Target, a histidine kinase from Shewanella: MDKAKILVIDDDPVCTGVLLAILGDDYEVASANSGSGAIEVLTAMRPNLILLDITMPNINGYQVIKHLKSDNSTATIPVIVISSLVEESDKEFALKLGADDYLTKPIQPNAIQAMLDQYLAA

Starting nanobody (VHH), numbered sequentially along the chain: QWQLVESGGGLVQAGGSLRLSCTASGFRVSDYMMGWYRQTAGNEREWVAFIFAEGDLEYADSVKGRFTISRDNAKNTVYLQMNSLKPEDTAVYYCAAIDLARGTRSWGQGTPVTVSS

The predicted pose of the binder on its target:
Amino acid sequence: MDKAKILVIDDDPVCTGVLLAILGDDYEVASANSGSGAIEVLTAMRPNLILLDITMPNINGYQVIKHLKSDNSTATIPVIVISSLVEESDKEFALKLGADDYLTKPIQPNAIQAMLDQYLAA
Amino acid sequence: QWQLVESGGGLVQAGGSLRLSCTASGFRVSDYMMGWYRQTAGNEREWVAFIFAEGDLEYADSVKGRFTISRDNAKNTVYLQMNSLKPEDTAVYYCAAIDLARGTRSWGQGTPVTVSS
Repeated sequence: MDKAKILVIDDDPVCTGVLLAILGDDYEVASANSGSGAIEVLTAMRPNLILLDITMPNINGYQVIKHLKSDNSTATIPVIVISSLVEESDKEFALKLGADDYLTKPIQPNAIQAMLDQYLAA
Repeated sequence: QWQLVESGGGLVQAGGSLRLSCTASGFRVSDYMMGWYRQTAGNEREWVAFIFAEGDLEYADSVKGRFTISRDNAKNTVYLQMNSLKPEDTAVYYCAAIDLARGTRSWGQGTPVTVSS
């Protein structure tokens, strides 16, 4: 059975490492540490879901969302935002730009697994 | 220390206009995502308009076409031009600076706007 493919876009190696530890046994996990790196990975593979940290240095994560949702080749891939910005208005803004859902840091293993079950089962 | 000082609020009749100003100190407004939020009593703050460091703009659907966010980098000031005001625009308006790299946000103290019918 092929494992579902998850692309993690995050330049924080601690967050990436936590996500790999939670997800690496059950999913095929690739990572990119920049918006341009993510675009490059997407030319070589098509993930079933993208986890995007919008709180990255030197990268406007919101512009990454808009790019992914404006390109027909990637627009249907679920994009789950991960962020340290925790107000409801932060989620509302990400959803307006095209994100499919929103998780706040620190990442709880049960919360991310539930999110993946929801978006990958459909 | 980062500071944001809003001004320009007040009482205005429906259909009227106001321009809000947000003057920043301790950082350059051109380096960060800047925005306006508003809040009515008993409700969470809602976002109104953003200007990103690279100049892109976003508006909430309820204000699109009526409000314009802009900035003057020489004055280190962000503006919200509010036209065709409605009673439902009545709120305290807050300026915010968002440091996406650190995942933090700084707030001004707010400027009240009342739109009379």

All structures and effects described here are predictions from a structural model, plausible but not verified by experiment.

## Variant 1: G103T

Q: What happens when G103, in the binder's CDR3 loop, becomes threonine?

A: The predicted effect is strongly negative. G103 makes a backbone hydrogen bond to target S84, and with threonine there the binder cannot be placed reliably. A side chain that branches next to the backbone may distort this part of the loop. The starting design remains the template, the design on which each new variant is built.

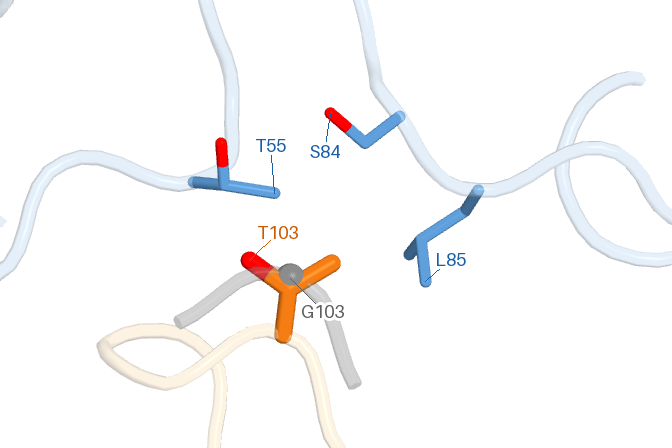
G103T, with the old residue in gray, the new one in orange and target T55, S84 and L85 in blue. These views use one predicted model apiece and draw its polar contacts as dashes; a bond that most other predictions lack is treated as absent in the text.

## Variant 2: G103H

Q: How does histidine fare at the same position?

A: G103H has a large negative predicted effect. No dependable complex emerges, so the fate of the backbone bond to target S84 is unknown. The loop, with its present sequence, may be unable to accommodate the ring.

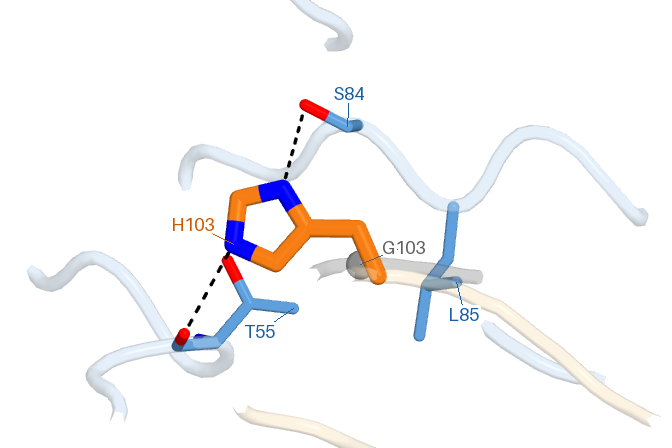
G103H beside target T55, S84 and L85.

## Variant 3: L100I

Q: What does exchanging the CDR3 leucine for its isomer, L100I, do?

A: The effect is predicted to be strongly negative. L100 rests against the ring of target Y62, whereas the isoleucine variant has no clear binding position. The two side chains are similarly hydrophobic, which suggests that shape matters here.

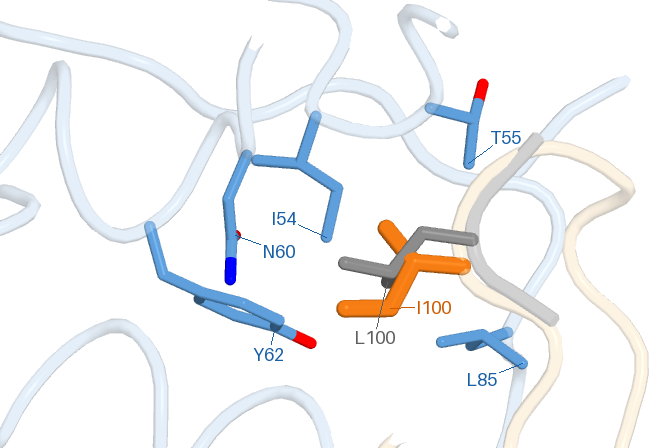
L100I with target I54, T55, N60, Y62 and L85.

## Variant 4: G103Y

Q: What if binder position 103 carries a tyrosine?

A: G103Y is strongly negative in the prediction. The arrangement that held glycine against target S84 gives way to an uncertain one. All three replacements so far add bulk and reduce backbone freedom, and either change could be responsible.

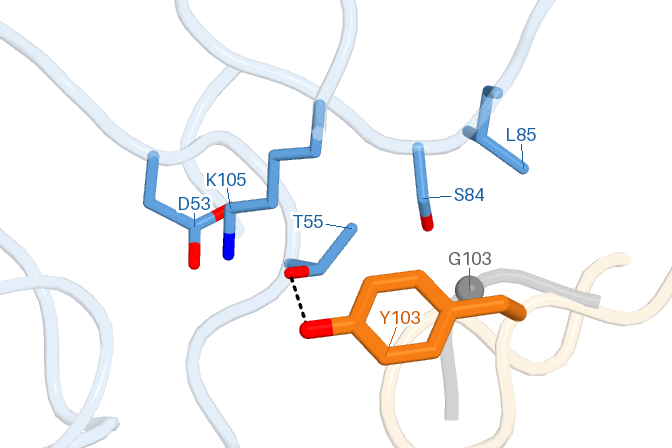
G103Y near target D53, T55, S84, L85 and K105.

## Variant 5: L100P

Q: How does the template respond to proline in CDR3, through L100P?

A: The predicted effect is negative and large. The leucine that met target Y62 is gone, and the model cannot settle on a complex. Proline restricts the backbone, perhaps in a way that does not suit this version of the loop.

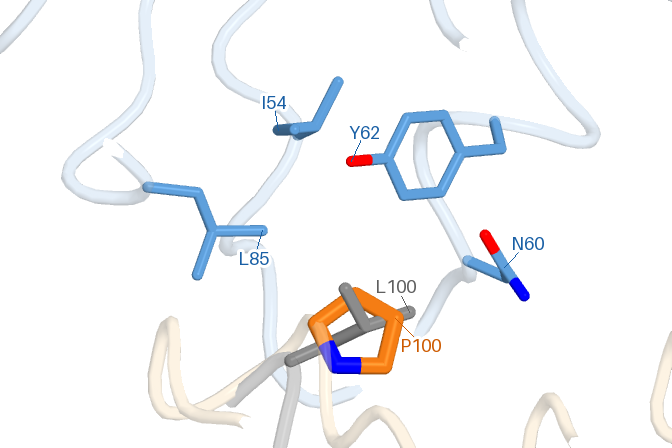
L100P among target I54, N60, Y62 and L85.

## Variant 6: L100H and G103H

Q: What comes of making L100H and G103H together?

A: The predicted effect is strongly positive, and this variant becomes the template. Where L100 touched target Y62, H100 lies against target T55, M56 and P57. H103 keeps the backbone bond to target S84 and adds a hydrogen bond to target T55, whose hydroxyl is a natural partner for a polar ring.

Contacts also shift elsewhere. In the binder framework, Y37 gains a hydrogen bond to target D90, and W47 meets target S89 through both packing and a backbone hydrogen bond. Binder E54 and D56 lose their hydrogen bonds to target N60 and Q63 respectively, and binder E58 leaves target L97.

Since G103H alone was harmful, the outcome with H103 depends on what occupies position 100. The pair probably lets the loop sit differently on the target.

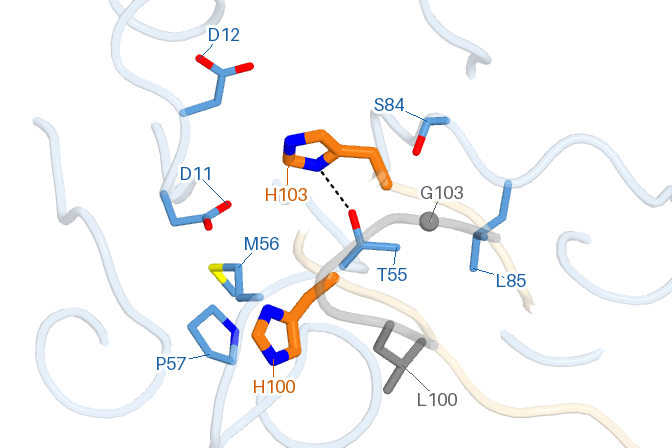
L100H and G103H with target D11, D12, T55, M56, P57, S84 and L85.

## Variant 7: E58D and R105F

Q: What follows from E58D in CDR2 combined with R105F in CDR3?

A: Together they have a strongly negative predicted effect, leaving the binder's placement unresolved. In the template, E58 forms a salt bridge with target K66 and touches target F93, while R105 pairs with target D90 and lies along target L85. Aspartate may fall short, and phenylalanine cannot form a salt bridge, but neither mutation is tested alone.

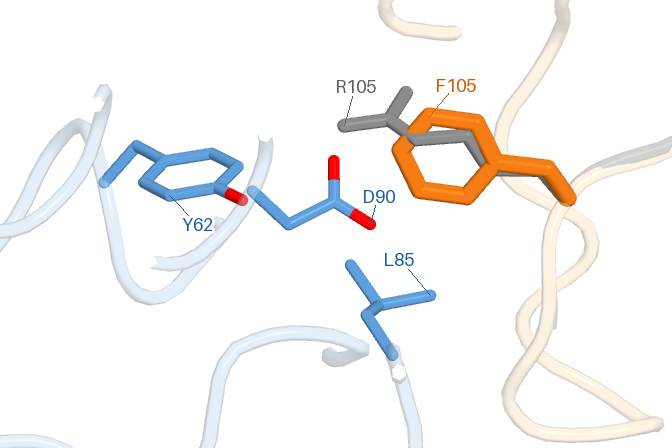
R105F, laid onto the template's pose, with target Y62, L85 and D90.

## Variant 8: H100S and H103G

Q: What if the two histidines give way to small residues, H100S and H103G?

A: The prediction is a large negative effect, with no trustworthy complex. Serine offers much less surface to target T55, M56 and P57, and glycine has no side chain to offer target T55. Either loss could unsettle the loop.

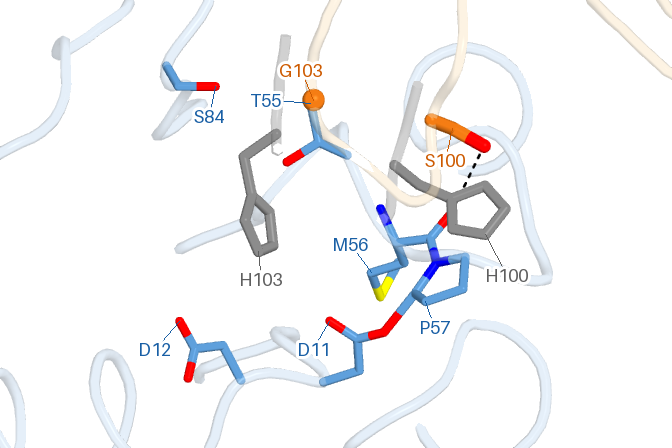
H100S and H103G alongside target D11, D12, T55, M56, P57 and S84.

## Variant 9: I98R and R105N

Q: What happens when I98R and R105N move an arginine within CDR3?

A: The predicted effect is strongly negative. Binder I98 sat against target T55 and Y62. R98 instead hydrogen bonds to Y62 and takes over the contact with target L85 and the salt bridge to target D90, both residues that N105 hardly reaches. Binder F52 also gains contact with target N60, and H100 bonds to the backbone of target T55 and M56. These contacts look reasonable and do not explain the decline.

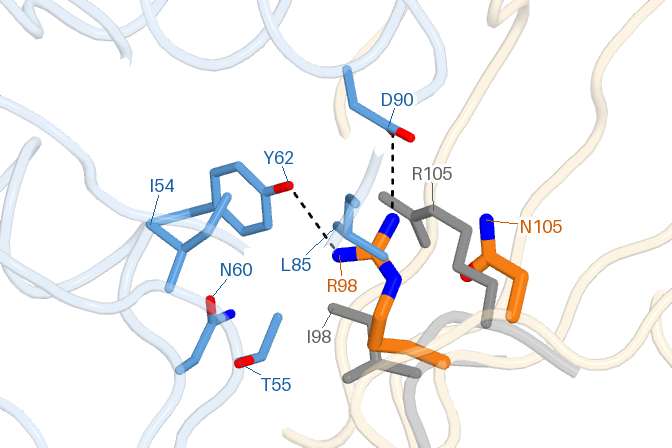
I98R and R105N with target I54, T55, N60, Y62, L85 and D90.

## Variant 10: E54D and T104D

Q: How do two aspartates, E54D in CDR2 and T104D in CDR3, affect the design?

A: The predicted effect is about neutral, and the template is kept. Binder E54 hydrogen bonds to target Q63, which the shorter D54 only grazes. Position 104 has marginal contact with target T55, S84 and L85 before and after. The bond to Q63 seems dispensable, unless the two mutations offset each other.

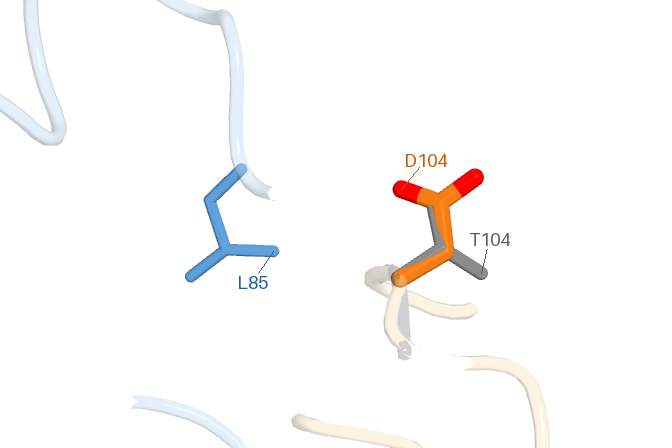
T104D next to target L85.

## Variant 11: D56Y

Q: What does an aromatic ring in place of a CDR2 acid, D56Y, do?

A: Its predicted effect is strongly negative. Binder D56 forms a salt bridge with target K66 in the template, and the tyrosine variant cannot be positioned with any certainty. The lost charge, the added bulk or both may be the cause.

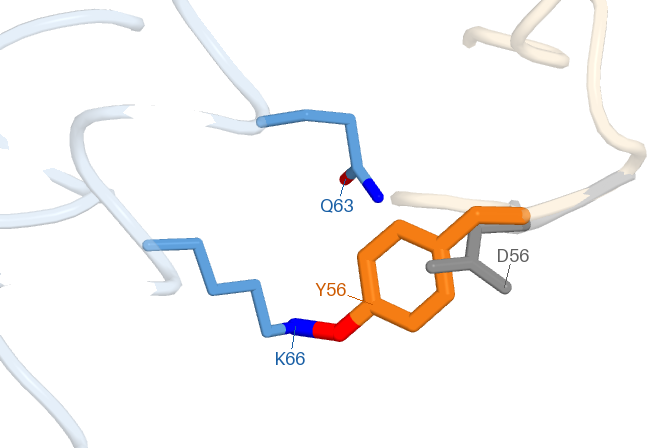
D56Y beside target Q63 and K66.

## Variant 12: F52L

Q: How does leucine compare with phenylalanine at CDR2 position 52?

A: F52L has a large negative effect in the model. The F52 ring touches target Y62, Q63 and F93, and without it no convincing binding mode appears. Leucine is hydrophobic too, but probably lacks the broad, flat face that suits those two aromatic neighbors.

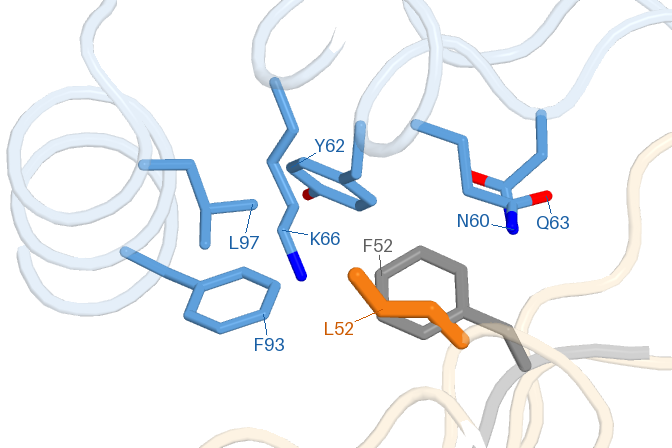
F52L with target N60, Y62, Q63, K66, F93 and L97.

## Variant 13: F50W and R105I

Q: What is the result of F50W in CDR2 together with R105I in CDR3?

A: A strongly negative effect is predicted, and the geometry of the complex becomes uncertain. Tryptophan may crowd the spot where F50 meets target F93. Isoleucine could suit target L85 but cannot replace the salt bridge from R105 to target D90. Their separate contributions are unknown.

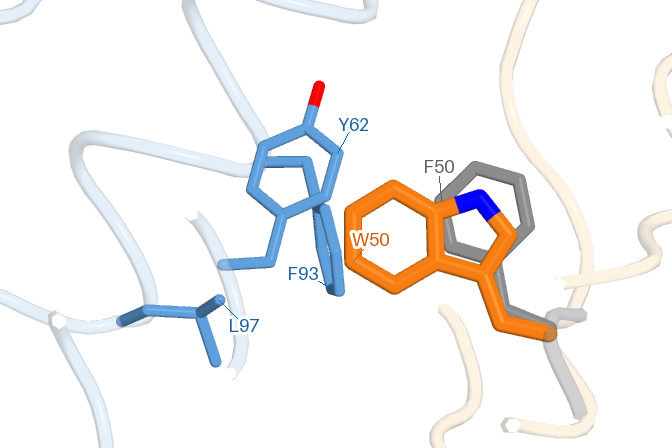
F50W, overlaid on the template's pose, near target Y62, F93 and L97.

## Variant 14: M33Y

Q: What happens when the CDR1 methionine M33 becomes tyrosine?

A: For M33Y, the predicted effect is strongly negative. M33 fits against target Y62 and F93, while the variant finds no reliable seat. A flexible methionine can presumably adapt to these rings in a way that a wider, stiffer tyrosine cannot.

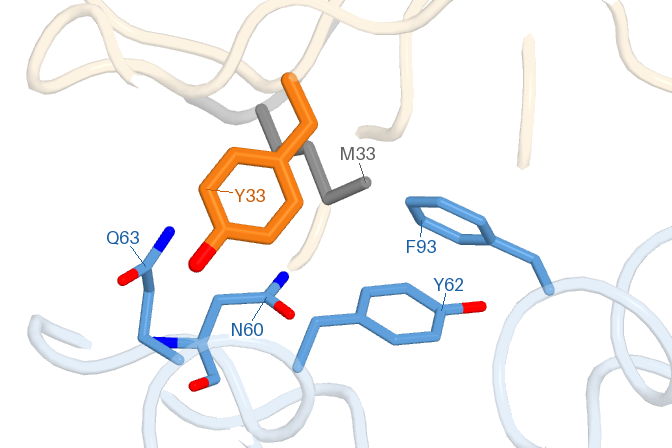
M33Y among target N60, Y62, Q63 and F93.

## Variant 15: F50V and H103N

Q: How do the smaller side chains of F50V and H103N fare together?

A: Their predicted effect is negative by a wide margin, with no well-defined complex. Valine may not reach target F93 as F50 does. Asparagine can form hydrogen bonds, but may not reproduce the way H103 engages target T55 and S84. Either mutation could account for the result.

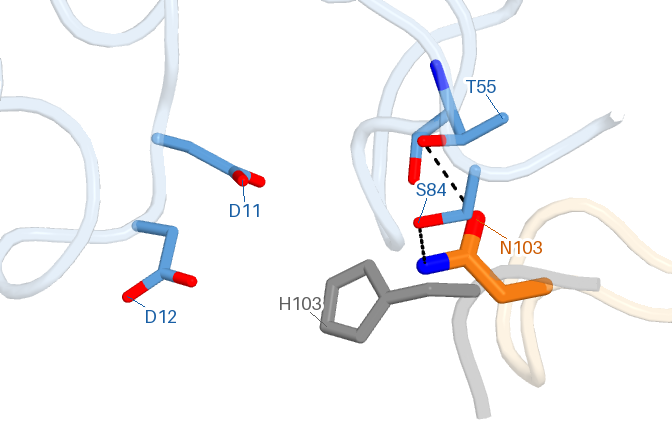
H103N with target D11, D12, T55 and S84.

## Variant 16: R105L

Q: What does R105L do as a single mutation?

A: It produces a large negative predicted effect, and the binder's position is left in doubt. Leucine could in principle keep the nonpolar contact with target L85, but has no charge to pair with target D90. Every variant lacking R105 has done much worse, and this one isolates the position, suggesting that arginine's charge and reach matter.

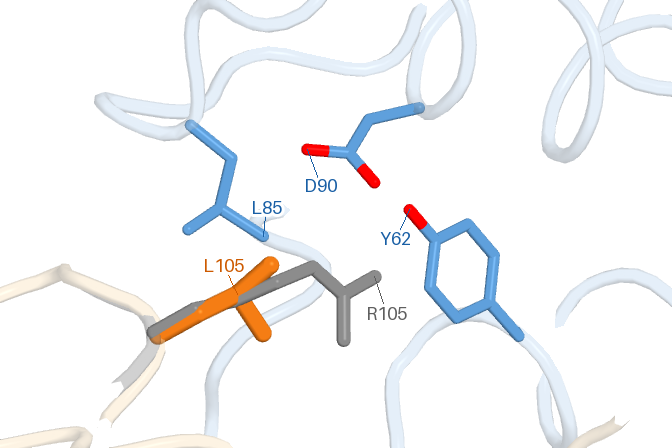
R105L near target Y62, L85 and D90.

## Variant 17: H100P

Q: What happens when proline replaces the binder's H100?

A: The predicted effect of H100P is positive, and the variant becomes the template. P100 stays against target M56 and P57 but gives up the contact H100 had with target T55. No new contact explains the gain; the compact ring may suit this nonpolar patch or steady the loop.

Variant 5 also had P100 and differs only in carrying G103. Proline's benefit therefore depends on H103.

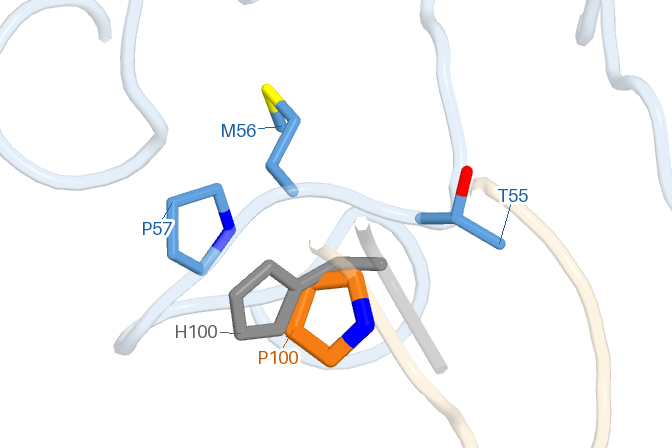
H100P beside target T55, M56 and P57.

## Variant 18: P100I

Q: How does isoleucine compare with that proline?

A: P100I is predicted to have a strongly negative effect, so proline stays. The template's fit against target M56 and P57 is replaced by an unreliable placement. Isoleucine has now done poorly with both G103 and H103, which implies that hydrophobicity alone is insufficient at position 100.

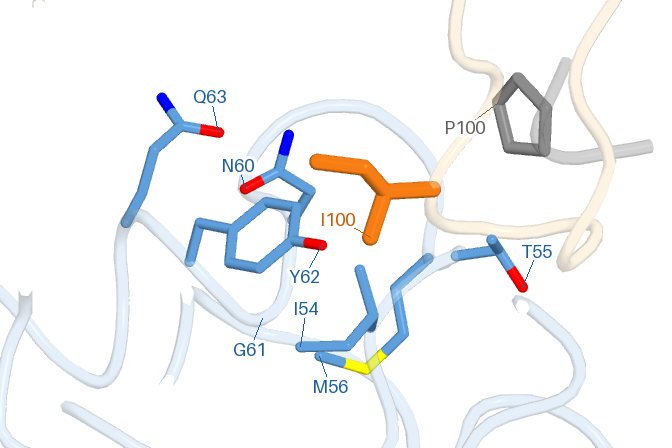
P100I, superimposed on the template's pose, with target I54, T55, M56, N60, G61, Y62 and Q63.

## The final design

The best design is variant 17, which carries L100P and G103H and is predicted to be far better than the starting nanobody.

Final sequence: QWQLVESGGGLVQAGGSLRLSCTASGFRVSDYMMGWYRQTAGNEREWVAFIFAEGDLEYADSVKGRFTISRDNAKNTVYLQMNSLKPEDTAVYYCAAIDPARHTRSWGQGTPVTVSS

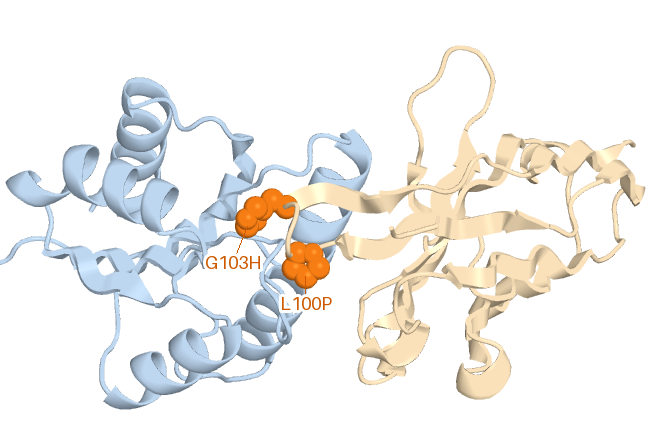
The whole final complex, with the target in pale blue, the binder in pale orange and the side chains that differ from the start as orange spheres.

## What this target wants from a binder

The predictions favor a closely fitted hydrophobic surface over target Y62 and F93, supplied by binder M33, W47, F50, F52 and I98. Single mutations support a flexible methionine at 33 and an aromatic ring at 52. F50 and I98 were changed only alongside other residues, so their requirements are less certain.

Around that core, the modelled interface pairs opposite charges: binder D56 and E58 with target K66, binder R105 with target D90, binder R45 with target E87, and binder D61 with target K96. The evidence is clearest for an acid at 56 and arginine at 105. Framework Y37 and W47 add hydrogen bonds to target D90 and S89, while binder positions 54 and 104 tolerate a joint change to aspartate.

In CDR3, the favored combination is histidine at 103, bonded to target T55 and S84, with proline or, less favorably, histidine at 100 against target M56 and P57. These positions are best chosen together, since each final mutation is harmful alone in the starting design.

The predictions argue against isoleucine at 100, threonine or tyrosine at 103 alongside L100, tyrosine at 33 or 56, leucine at 52, and giving up the arginine at 105.